Q: The target is barstar, and the binder is a nanobody.

Target sequence: MRGSLDAFNDILGGGFGTPDNGWVLRWLNSELSRSALGYEATARRLQRLLRTCHPSNRPAIQVRLLRAEREEGATLFDEIVEIIRDHGPDPDQPQDGIRLELL

Starting nanobody, numbered sequentially: QVQLQESGGGLVQAGGSLRLSCVASGRSISVHNMVWFRQAPGKERKFVAAIELGSPDYAESVKGRFTISRDNAKNTVHLQMNSLKPEDTAVYYCHSDQVLTDSSYWGKGTQVTVSS

Co-folded model of the target and the binder:
Amino acid sequence: MRGSLDAFNDILGGGFGTPDNGWVLRWLNSELSRSALGYEATARRLQRLLRTCHPSNRPAIQVRLLRAEREEGATLFDEIVEIIRDHGPDPDQPQDGIRLELL
Amino acid sequence: QVQLQESGGGLVQAGGSLRLSCVASGRSISVHNMVWFRQAPGKERKFVAAIELGSPDYAESVKGRFTISRDNAKNTVHLQMNSLKPEDTAVYYCHSDQVLTDSSYWGKGTQVTVSS
Repeated sequence: MRGSLDAFNDILGGGFGTPDNGWVLRWLNSELSRSALGYEATARRLQRLLRTCHPSNRPAIQVRLLRAEREEGATLFDEIVEIIRDHGPDPDQPQDGIRLELL
Repeated sequence: QVQLQESGGGLVQAGGSLRLSCVASGRSISVHNMVWFRQAPGKERKFVAAIELGSPDYAESVKGRFTISRDNAKNTVHLQMNSLKPEDTAVYYCHSDQVLTDSSYWGKGTQVTVSS
């Protein structure tokens, strides 16, 4: 357990030891993920949402789908990055945040 | 969870201007699709304007008169409405969505009334 966890921690973190200023999340091969979670994947998810969403939400989702089809706006990758960064270091409590590194 | 609160509505004469604000609380909306809709009495909610990353989009009926903008530092979206017409009279709703989480949020609306 300890040996496997230490190796896992080296892969995911900045090495052995406690983080100096909070947790670091390192996203390996992030450019491959960016491509896989690009506008095509975003459009496919939006098309699914149009079939399943409450009717009152259809106009907003349709606008977003049209933008994704024009390769405009945020992708799924962008949303994931922003969600992680929303949990980033707080100036008042820097050791409680998560720093994101795209590798 | 995101909570949306619209403000800035009111009574204005035709040709006037109003600036609507939609303040989000709870989470950042920087990558959310932010949309203004409006609903006249007895009608369905209709698209007005949207902003996300990149260029904004507008309904044809408001192009050149309305401008949507985003202030991510204040987690706020604005709708500047110029050259208002009586047909712009409606309750204006702010909507926020995020595709990854299938999340969709509506504000409670703000009344805009344009008198001739």

All structures and binding effects discussed here are computed, not measured.

Would swapping the nanobody's valine 31 to serine and glutamate 52 to methionine be expected to raise or lower binding?

A: Raise it, most likely, so both swaps carry forward. In CDR1, the first binding loop, Ser31 lies against the target's Glu82 and Ile83, where valine met Glu79 and Glu82. In CDR2, Met52 gives up salt bridges to the target's Arg64 and Arg67 and rests against Ala74 and Glu79. Removing a negative charge near that acidic helix may help, though neither swap is isolated.

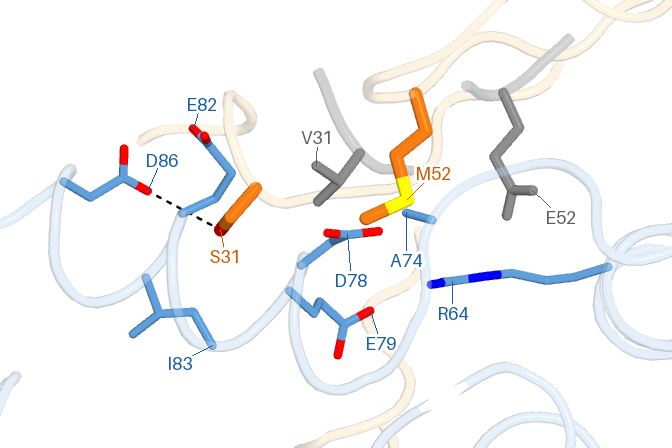
Valine 31 to serine and glutamate 52 to methionine near the target's Arg64, Glu79 and Glu82, with old side chains gray, new ones orange and target residues blue. Only one of the repeated predictions is pictured each time, with dashes for its possible hydrogen bonds; the discussion ignores those that don't recur across predictions.

Q: Do serine 30 to tyrosine and valine 99 to lysine leave binding intact?

A: No, they are predicted to impair it severely, and both are dropped. No reliable pose emerges. Ser30 had hydrogen-bonded to the target's Asp86, while Val99, in CDR3, sat among its Arg45, Leu46, Arg64 and Leu76. A long, positive lysine plausibly fits badly between those arginines.

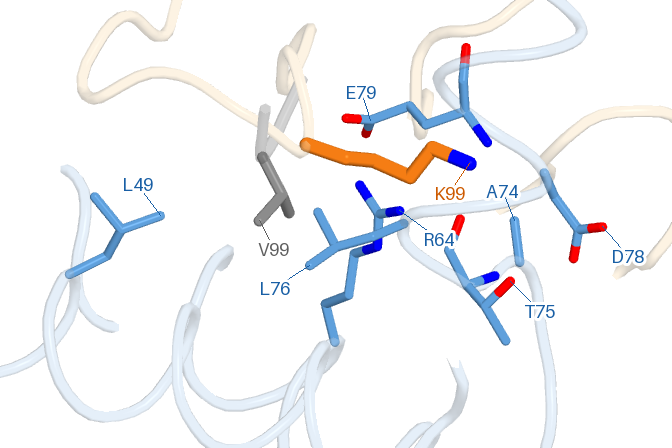
Valine 99 to lysine, overlaid on the earlier pose, near the target's Arg64, Leu76 and Glu79.

Q: How does a variant with aspartate 57 to tryptophan and valine 99 to aspartate bind?

A: Far more weakly than the best design so far, by prediction, again without a trustworthy pose. Tryptophan cannot make Asp57's salt bridges to the target's Arg67 and Arg70. Aspartate at 99 would bring charge near the target's leucines and Glu79, which may outweigh any attraction to the arginines.

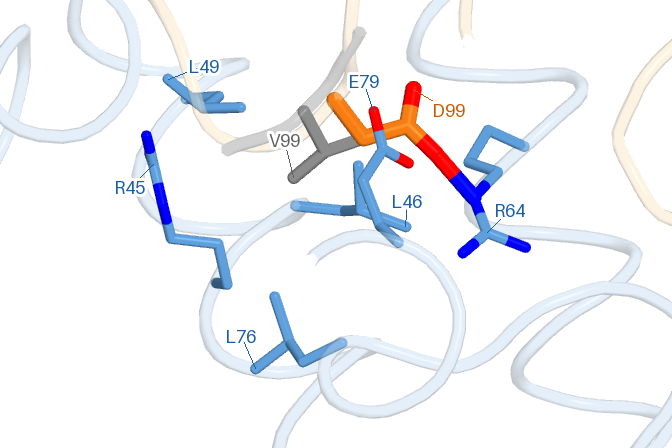
Valine 99 to aspartate, with the target's Arg45, Leu46, Leu76 and Glu79.

Q: Would I regret ordering valine 99 to arginine with serine 104 to glycine?

A: Probably; predicted binding gets much worse. Arg99 forms a salt bridge with the target's Asp86, but the pose shifts and this position's backbone hydrogen bonds to Arg45 and Glu79 disappear. Gly104 also loses serine's hydrogen bond to the target's Asn57. The new bridge seems poor compensation.

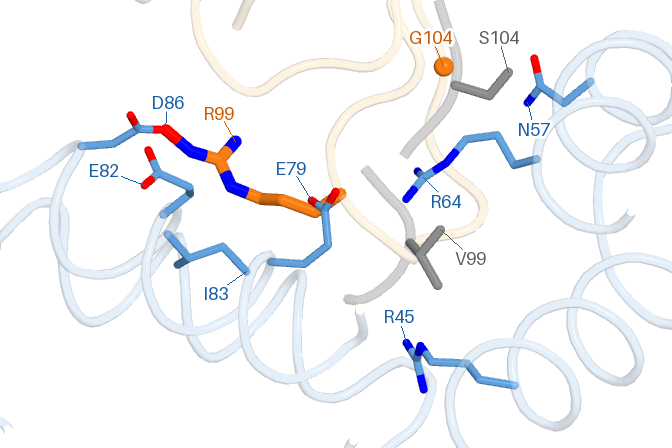
Valine 99 to arginine and serine 104 to glycine, with the target's Arg45, Asn57, Glu79 and Asp86.

Q: How does leucine 53 to alanine, with aspartate 97 to threonine and threonine 101 to valine, compare in predicted affinity?

A: It falls short in the predictions. Ala53 keeps the target's Glu82 but no longer reaches Ala74 or Asp78. Thr97 loses a salt bridge to the target's Arg64 and only grazes Ile61. Val101 gains contact with the target's Asp6, apparently too little to offset the losses.

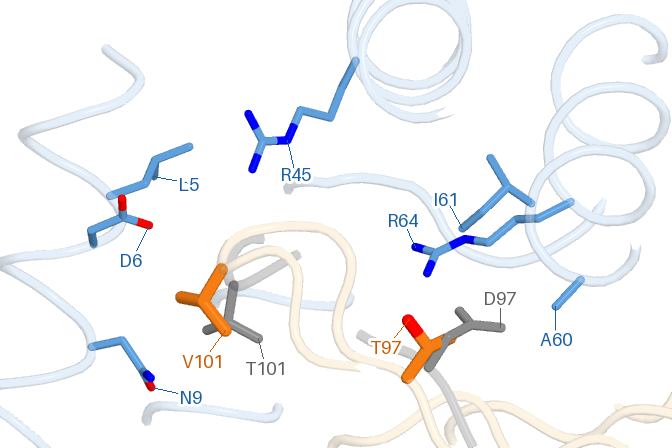
Threonine 101 to valine and aspartate 97 to threonine, with the target's Asp6, Ile61 and Arg64.

Q: Do valine 99 to alanine and aspartate 102 to glycine reduce the hold on the target?

A: No, the predicted hold becomes firmer, and this is now the best design so far. Ala99 touches less of the target but keeps Leu46 and the backbone bonds to Arg45 and Glu79. Gly102 surrenders a salt bridge to the target's Arg45. Lost contacts don't explain a gain; perhaps smaller residues let the loop settle more comfortably.

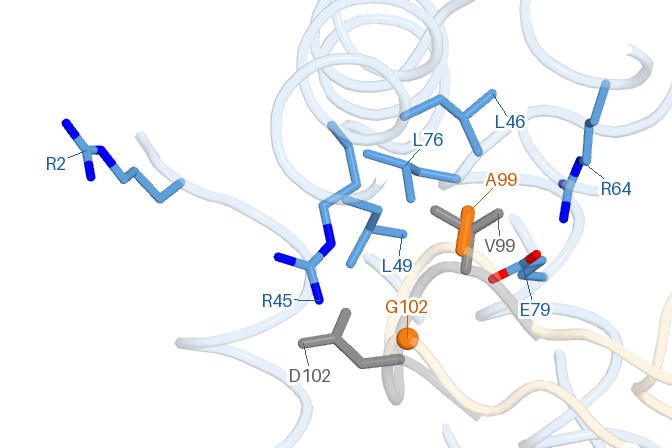
Valine 99 to alanine and aspartate 102 to glycine, with the target's Arg45, Leu46, Leu49 and Glu79.

Q: Would leucine 53 to isoleucine, aspartate 57 to glutamate and threonine 101 to leucine be expected to raise or lower binding?

A: Lower it, most likely. Ile53 adds the target's Ala74 to leucine's contacts with Asp78 and Glu82. Glu57 keeps the salt bridge to the target's Arg67, and position 101 stays at the fringe. The contacts offer no clear explanation.

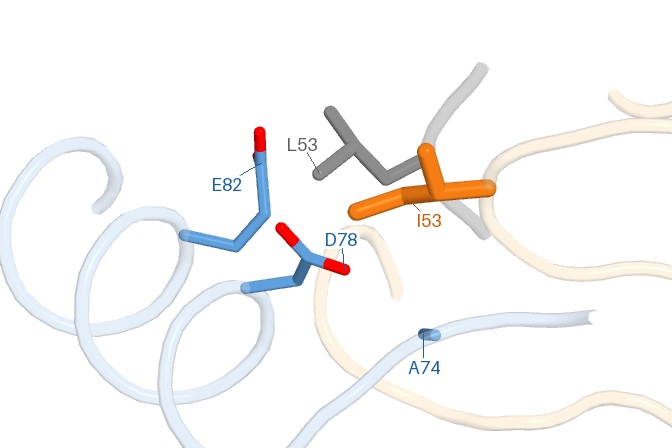
Leucine 53 to isoleucine beside the target's Ala74, Asp78 and Glu82.

Q: Does binding stay intact with serine 30 to leucine and serine 104 to lysine?

A: No, modelled binding suffers. Leu30 still meets the target's Asp86, and Lys104 meets its Asn57 and Ile61, but the serines' hydrogen bonds to Asp86 and Asn57 are gone. Those polar partners may prefer a small hydroxyl to extra bulk.

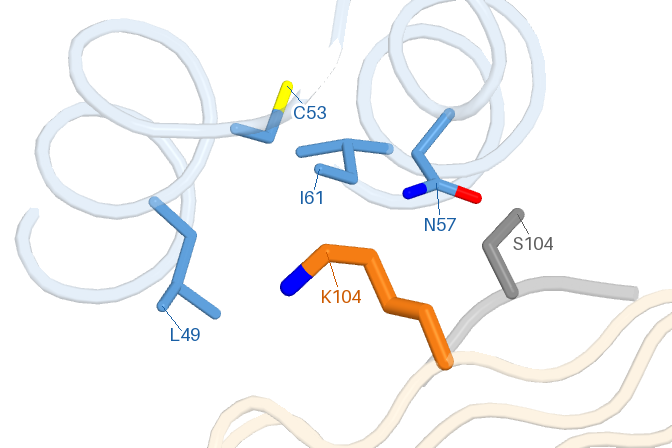
Serine 104 to lysine beside the target's Asn57 and Ile61.

Q: Describe binding with asparagine 33 to glutamate and serine 104 to glutamate.

A: It is predicted to be weaker. Asn33 only brushed the target's Arg64, whereas Glu33 forms a salt bridge with Arg67. Glu104, like lysine, reaches the target's Ile61 but loses the bond to Asn57. With either charge accompanying a decline, that lost bond is a reasonable suspect.

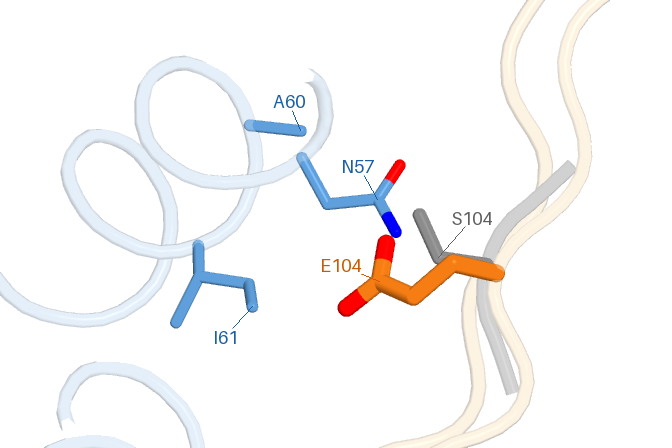
Serine 104 to glutamate, with the target's Asn57, Ala60 and Ile61.

Q: Would I regret ordering serine 28 to lysine, alanine 99 to tyrosine and threonine 101 to tyrosine?

A: Probably; computed binding drops sharply. Lys28 bonds to the backbone of the target's Asp86, a residue serine already engaged, and Tyr101 reaches the target's Leu5. Tyr99 keeps its backbone bonds and spreads across the target's Thr42, Arg64, Ala74 and Leu76. Despite the added contact, the ring may crowd a site suited to alanine.

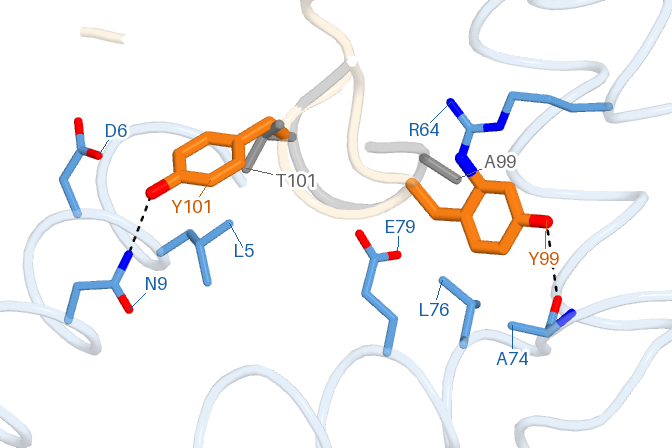
Alanine 99 to tyrosine and threonine 101 to tyrosine, with the target's Leu5, Arg64, Ala74 and Leu76.

Q: How does aspartate 57 to asparagine with alanine 99 to glycine compare?

A: It falls far short in the predictions, with no dependable pose. Asparagine lacks the charge for the bridge to the target's Arg67. Glycine removes the methyl group that met the target's Leu46 and may loosen the loop, so smaller is not necessarily better.

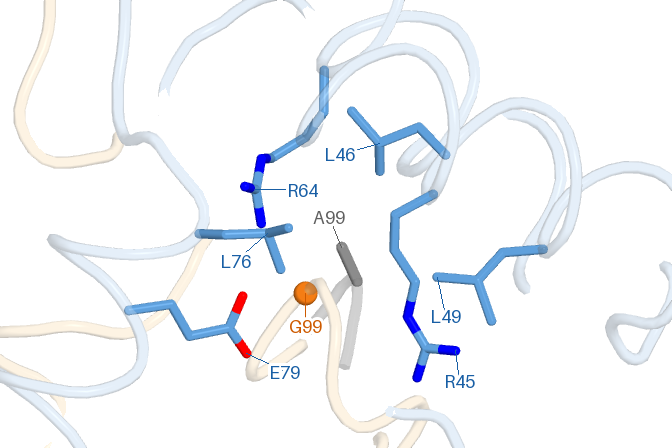
Alanine 99 to glycine, with the target's Arg45, Leu46 and Glu79.

Q: Do aspartate 97 to glutamine and glycine 102 to tryptophan reduce the hold?

A: Yes, the predicted hold is greatly reduced. Gln97 loses the bridge to the target's Arg64 and makes only glancing contact. Trp102 leans on the target's Leu49, which glycine hardly reached, but the nanobody's Ala99 loses touch with Leu46. The large ring may disturb the loop's seating.

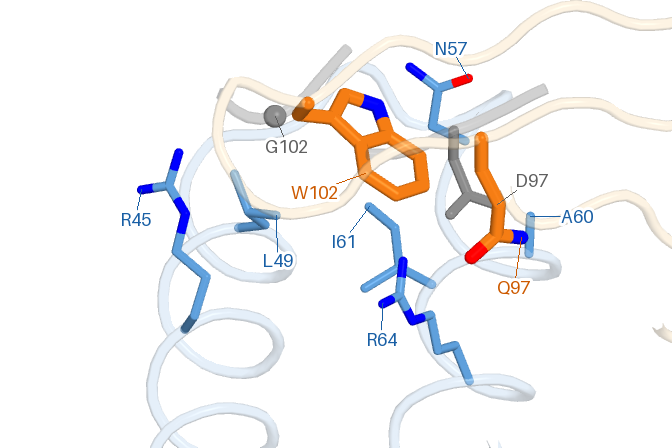
Glycine 102 to tryptophan and aspartate 97 to glutamine, with the target's Leu49, Ala60 and Arg64.

Q: Are serine 31 to glutamate, histidine 95 to phenylalanine and aspartate 97 to serine predicted to raise or lower binding?

A: Lower it greatly, most likely. Glu31 keeps serine's contacts but puts a negative charge beside the target's Glu82. Phe95 meets the target's Ala60 as histidine did. Ser97 loses the Arg64 bridge with nothing in its place, and the nanobody's Ser104 loses its bond to Asn57. Repulsion and lost anchoring could both contribute.

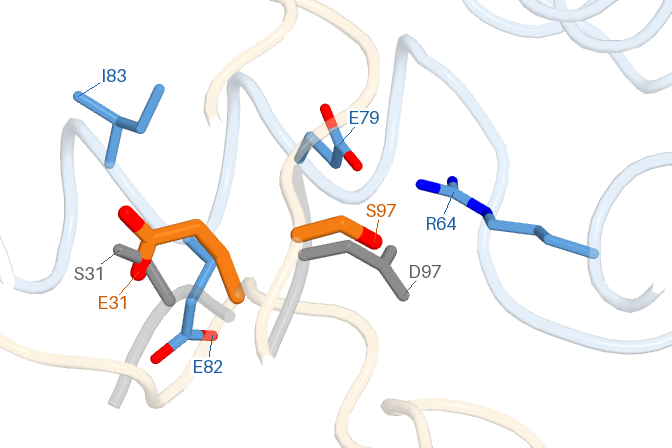
Serine 31 to glutamate and aspartate 97 to serine, with the target's Arg64, Glu82 and Ile83.

Q: Do serine 28 to leucine and leucine 100 to tyrosine leave binding intact?

A: Yes, predicted binding is essentially untouched, and the best design so far stands. Leu28 loses the bond to the target's Asp86, but the nanobody's Ser31 picks one up. Tyr100 keeps the backbone bonds to the target's Arg45 and Glu79 and the contact with Ile80, trading Leu76 for Arg2 and Ile83. This greasy patch seems to tolerate a ring.

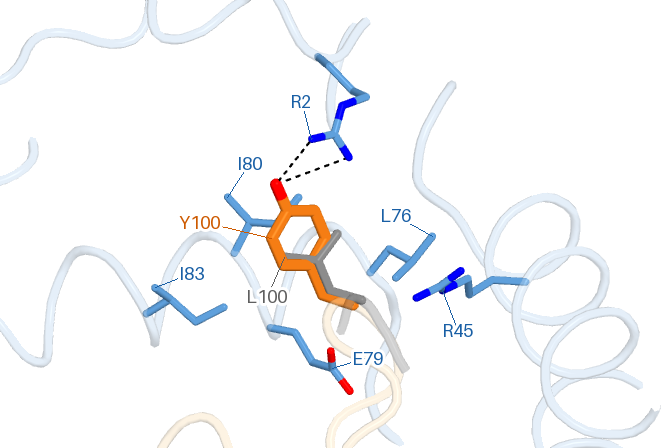
Leucine 100 to tyrosine, with the target's Arg2, Leu76, Ile80 and Ile83.

Q: How does a variant with serine 28 to lysine, alanine 99 to isoleucine and serine 104 to arginine bind?

A: More weakly, according to the predictions. Lys28 again bonds to the backbone of the target's Asp86. Ile99 restores valine-like contacts with the target's Arg64 and Leu76, to no evident benefit. Arg104 reaches the target's Ile61 but forfeits the Asn57 bond, like the other replacements there.

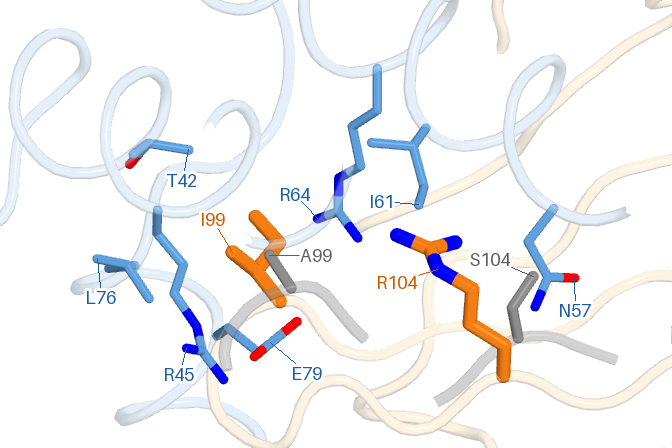
Alanine 99 to isoleucine and serine 104 to arginine, with the target's Asn57, Ile61, Arg64 and Leu76.

Q: Would I regret ordering serine 31 to isoleucine with glycine 102 to alanine?

A: Probably; expected binding gets worse. Ile31 leaves the target's Ile83 for acidic Asp78 and Glu79, an unpromising setting for a hydrophobic group. The nanobody's Ser28 and Ser30 lose their bonds to the target's Asp86, although its Arg27 gains a salt bridge there. Ala102 adds contact with the target's Leu49, and its share of the decline is unclear.

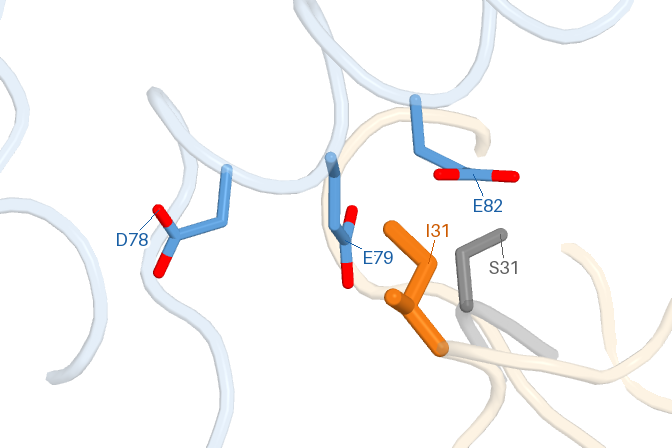
Serine 31 to isoleucine, with the old binder overlaid on the new pose, beside the target's Asp78, Glu79 and Glu82.

Q: How does serine 30 to glycine with alanine 99 to serine compare in computed affinity?

A: It is predicted to fall short. Gly30 loses the hydrogen bond to the target's Asp86. Ser99 keeps alanine's contacts and adds bonds to the target's Arg64 and Glu79, but these may not repay the cost of taking a hydroxyl out of water.

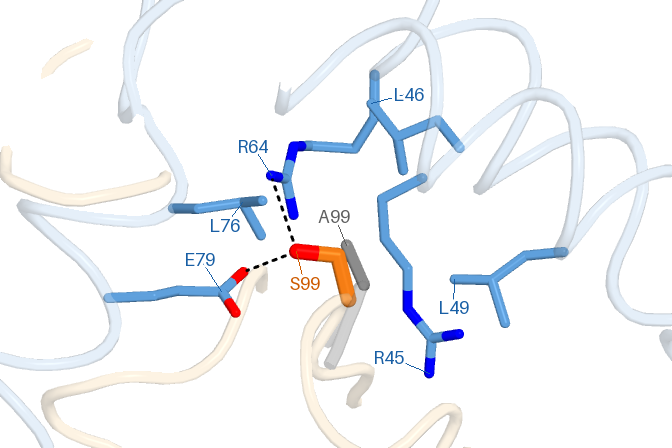
Alanine 99 to serine, with the target's Leu46, Arg64 and Glu79.

Q: Do serine 28 to asparagine, aspartate 57 to tryptophan and leucine 100 to histidine reduce the hold?

A: Yes, the modelled hold is much reduced. Asn28 loses the bond to the target's Asp86, and Trp57 trades the Arg67 bridge for contact with the target's Val63 and Arg67. His100 gains a bond to the target's Glu79 and touches Ile83, but leaves Leu76 and Ile80. Uncovering that nonpolar patch may be costly.

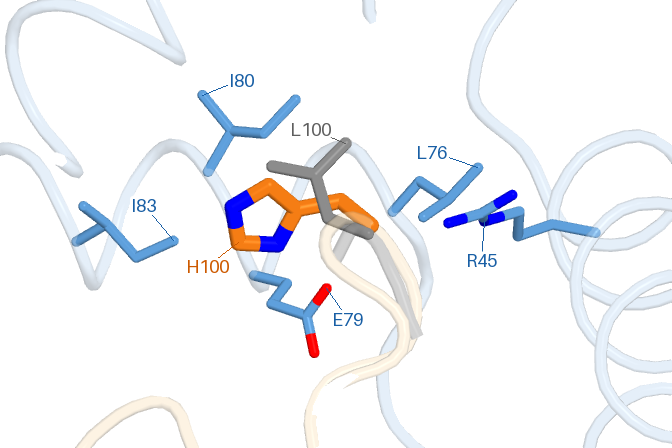
Leucine 100 to histidine, with the target's Leu76, Glu79, Ile80 and Ile83.

Q: Would asparagine 33 to methionine, aspartate 57 to tyrosine and aspartate 97 to leucine be expected to raise or lower binding?

A: Raise it, most likely, and all three are kept. Met33 settles against the target's Ala60 and Arg64, which asparagine scarcely engaged. Tyr57 gives up the Arg67 bridge to lie along the target's Val63 and Arg67, and removes a negative charge near Glu72. Leu97 exchanges the Arg64 bridge for the target's Ala60 and Ile61. Together they may cover this helix with nonpolar surface, which the polar replacements at 97 did not. Tryptophan at 57 made similar contacts in a much poorer variant, so tyrosine cannot be credited alone.

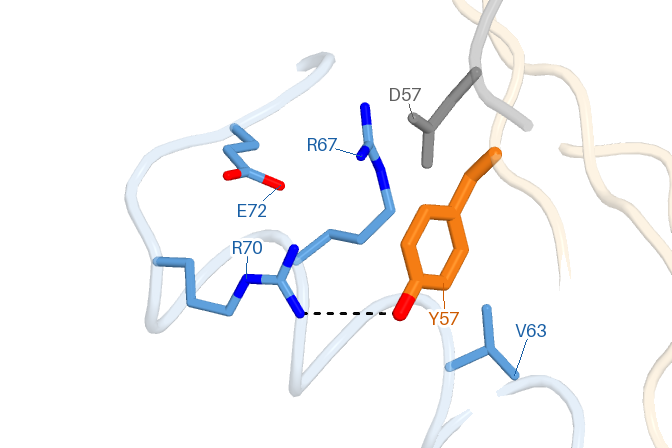
Aspartate 57 to tyrosine, with the target's Val63, Arg67, Arg70 and Glu72.

Q: Which design is best overall?

A: That last variant, which has a confidently modelled interface and is predicted to bind far better than the start. It carries Ser31, Met33, Met52, Tyr57, Leu97, Ala99 and Gly102.

Final sequence: QVQLQESGGGLVQAGGSLRLSCVASGRSISSHMMVWFRQAPGKERKFVAAIMLGSPYYAESVKGRFTISRDNAKNTVHLQMNSLKPEDTAVYYCHSLQALTGSSYWGKGTQVTVSS

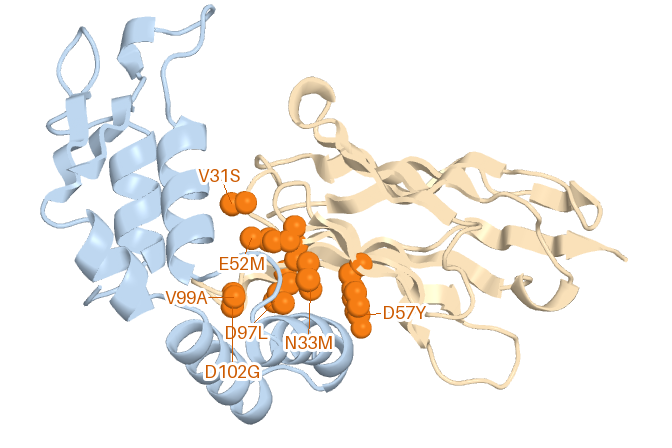
The final complex, with the target pale blue, the binder pale orange and side chains that differ from the start as orange spheres.

Q: What does this target want from a binder?

A: The predictions favor a CDR3 whose backbone at 99 and 100 bonds to the target's Arg45 and Glu79. That goes with alanine at 99, glycine at 102, and leucine or perhaps tyrosine at 100 against the target's Ile80.

They also favor nonpolar cover over the target's helix from Pro59 to Arg67, supplied by the nanobody's Met33, Met52, Tyr57 and Leu97 alongside framework Phe37 and Phe47. The starting salt bridges to the target's arginines appear replaceable. At the edges, serines suit: 30 and 31 by the target's Glu82 and Asp86, and 104 by its Asn57.

They disfavor charge, bulk or glycine at 99, short or polar substitutes for aspartate at 97, and losing the hydroxyl at 30 or 104. Since every variant combines swaps, these preferences remain inferences.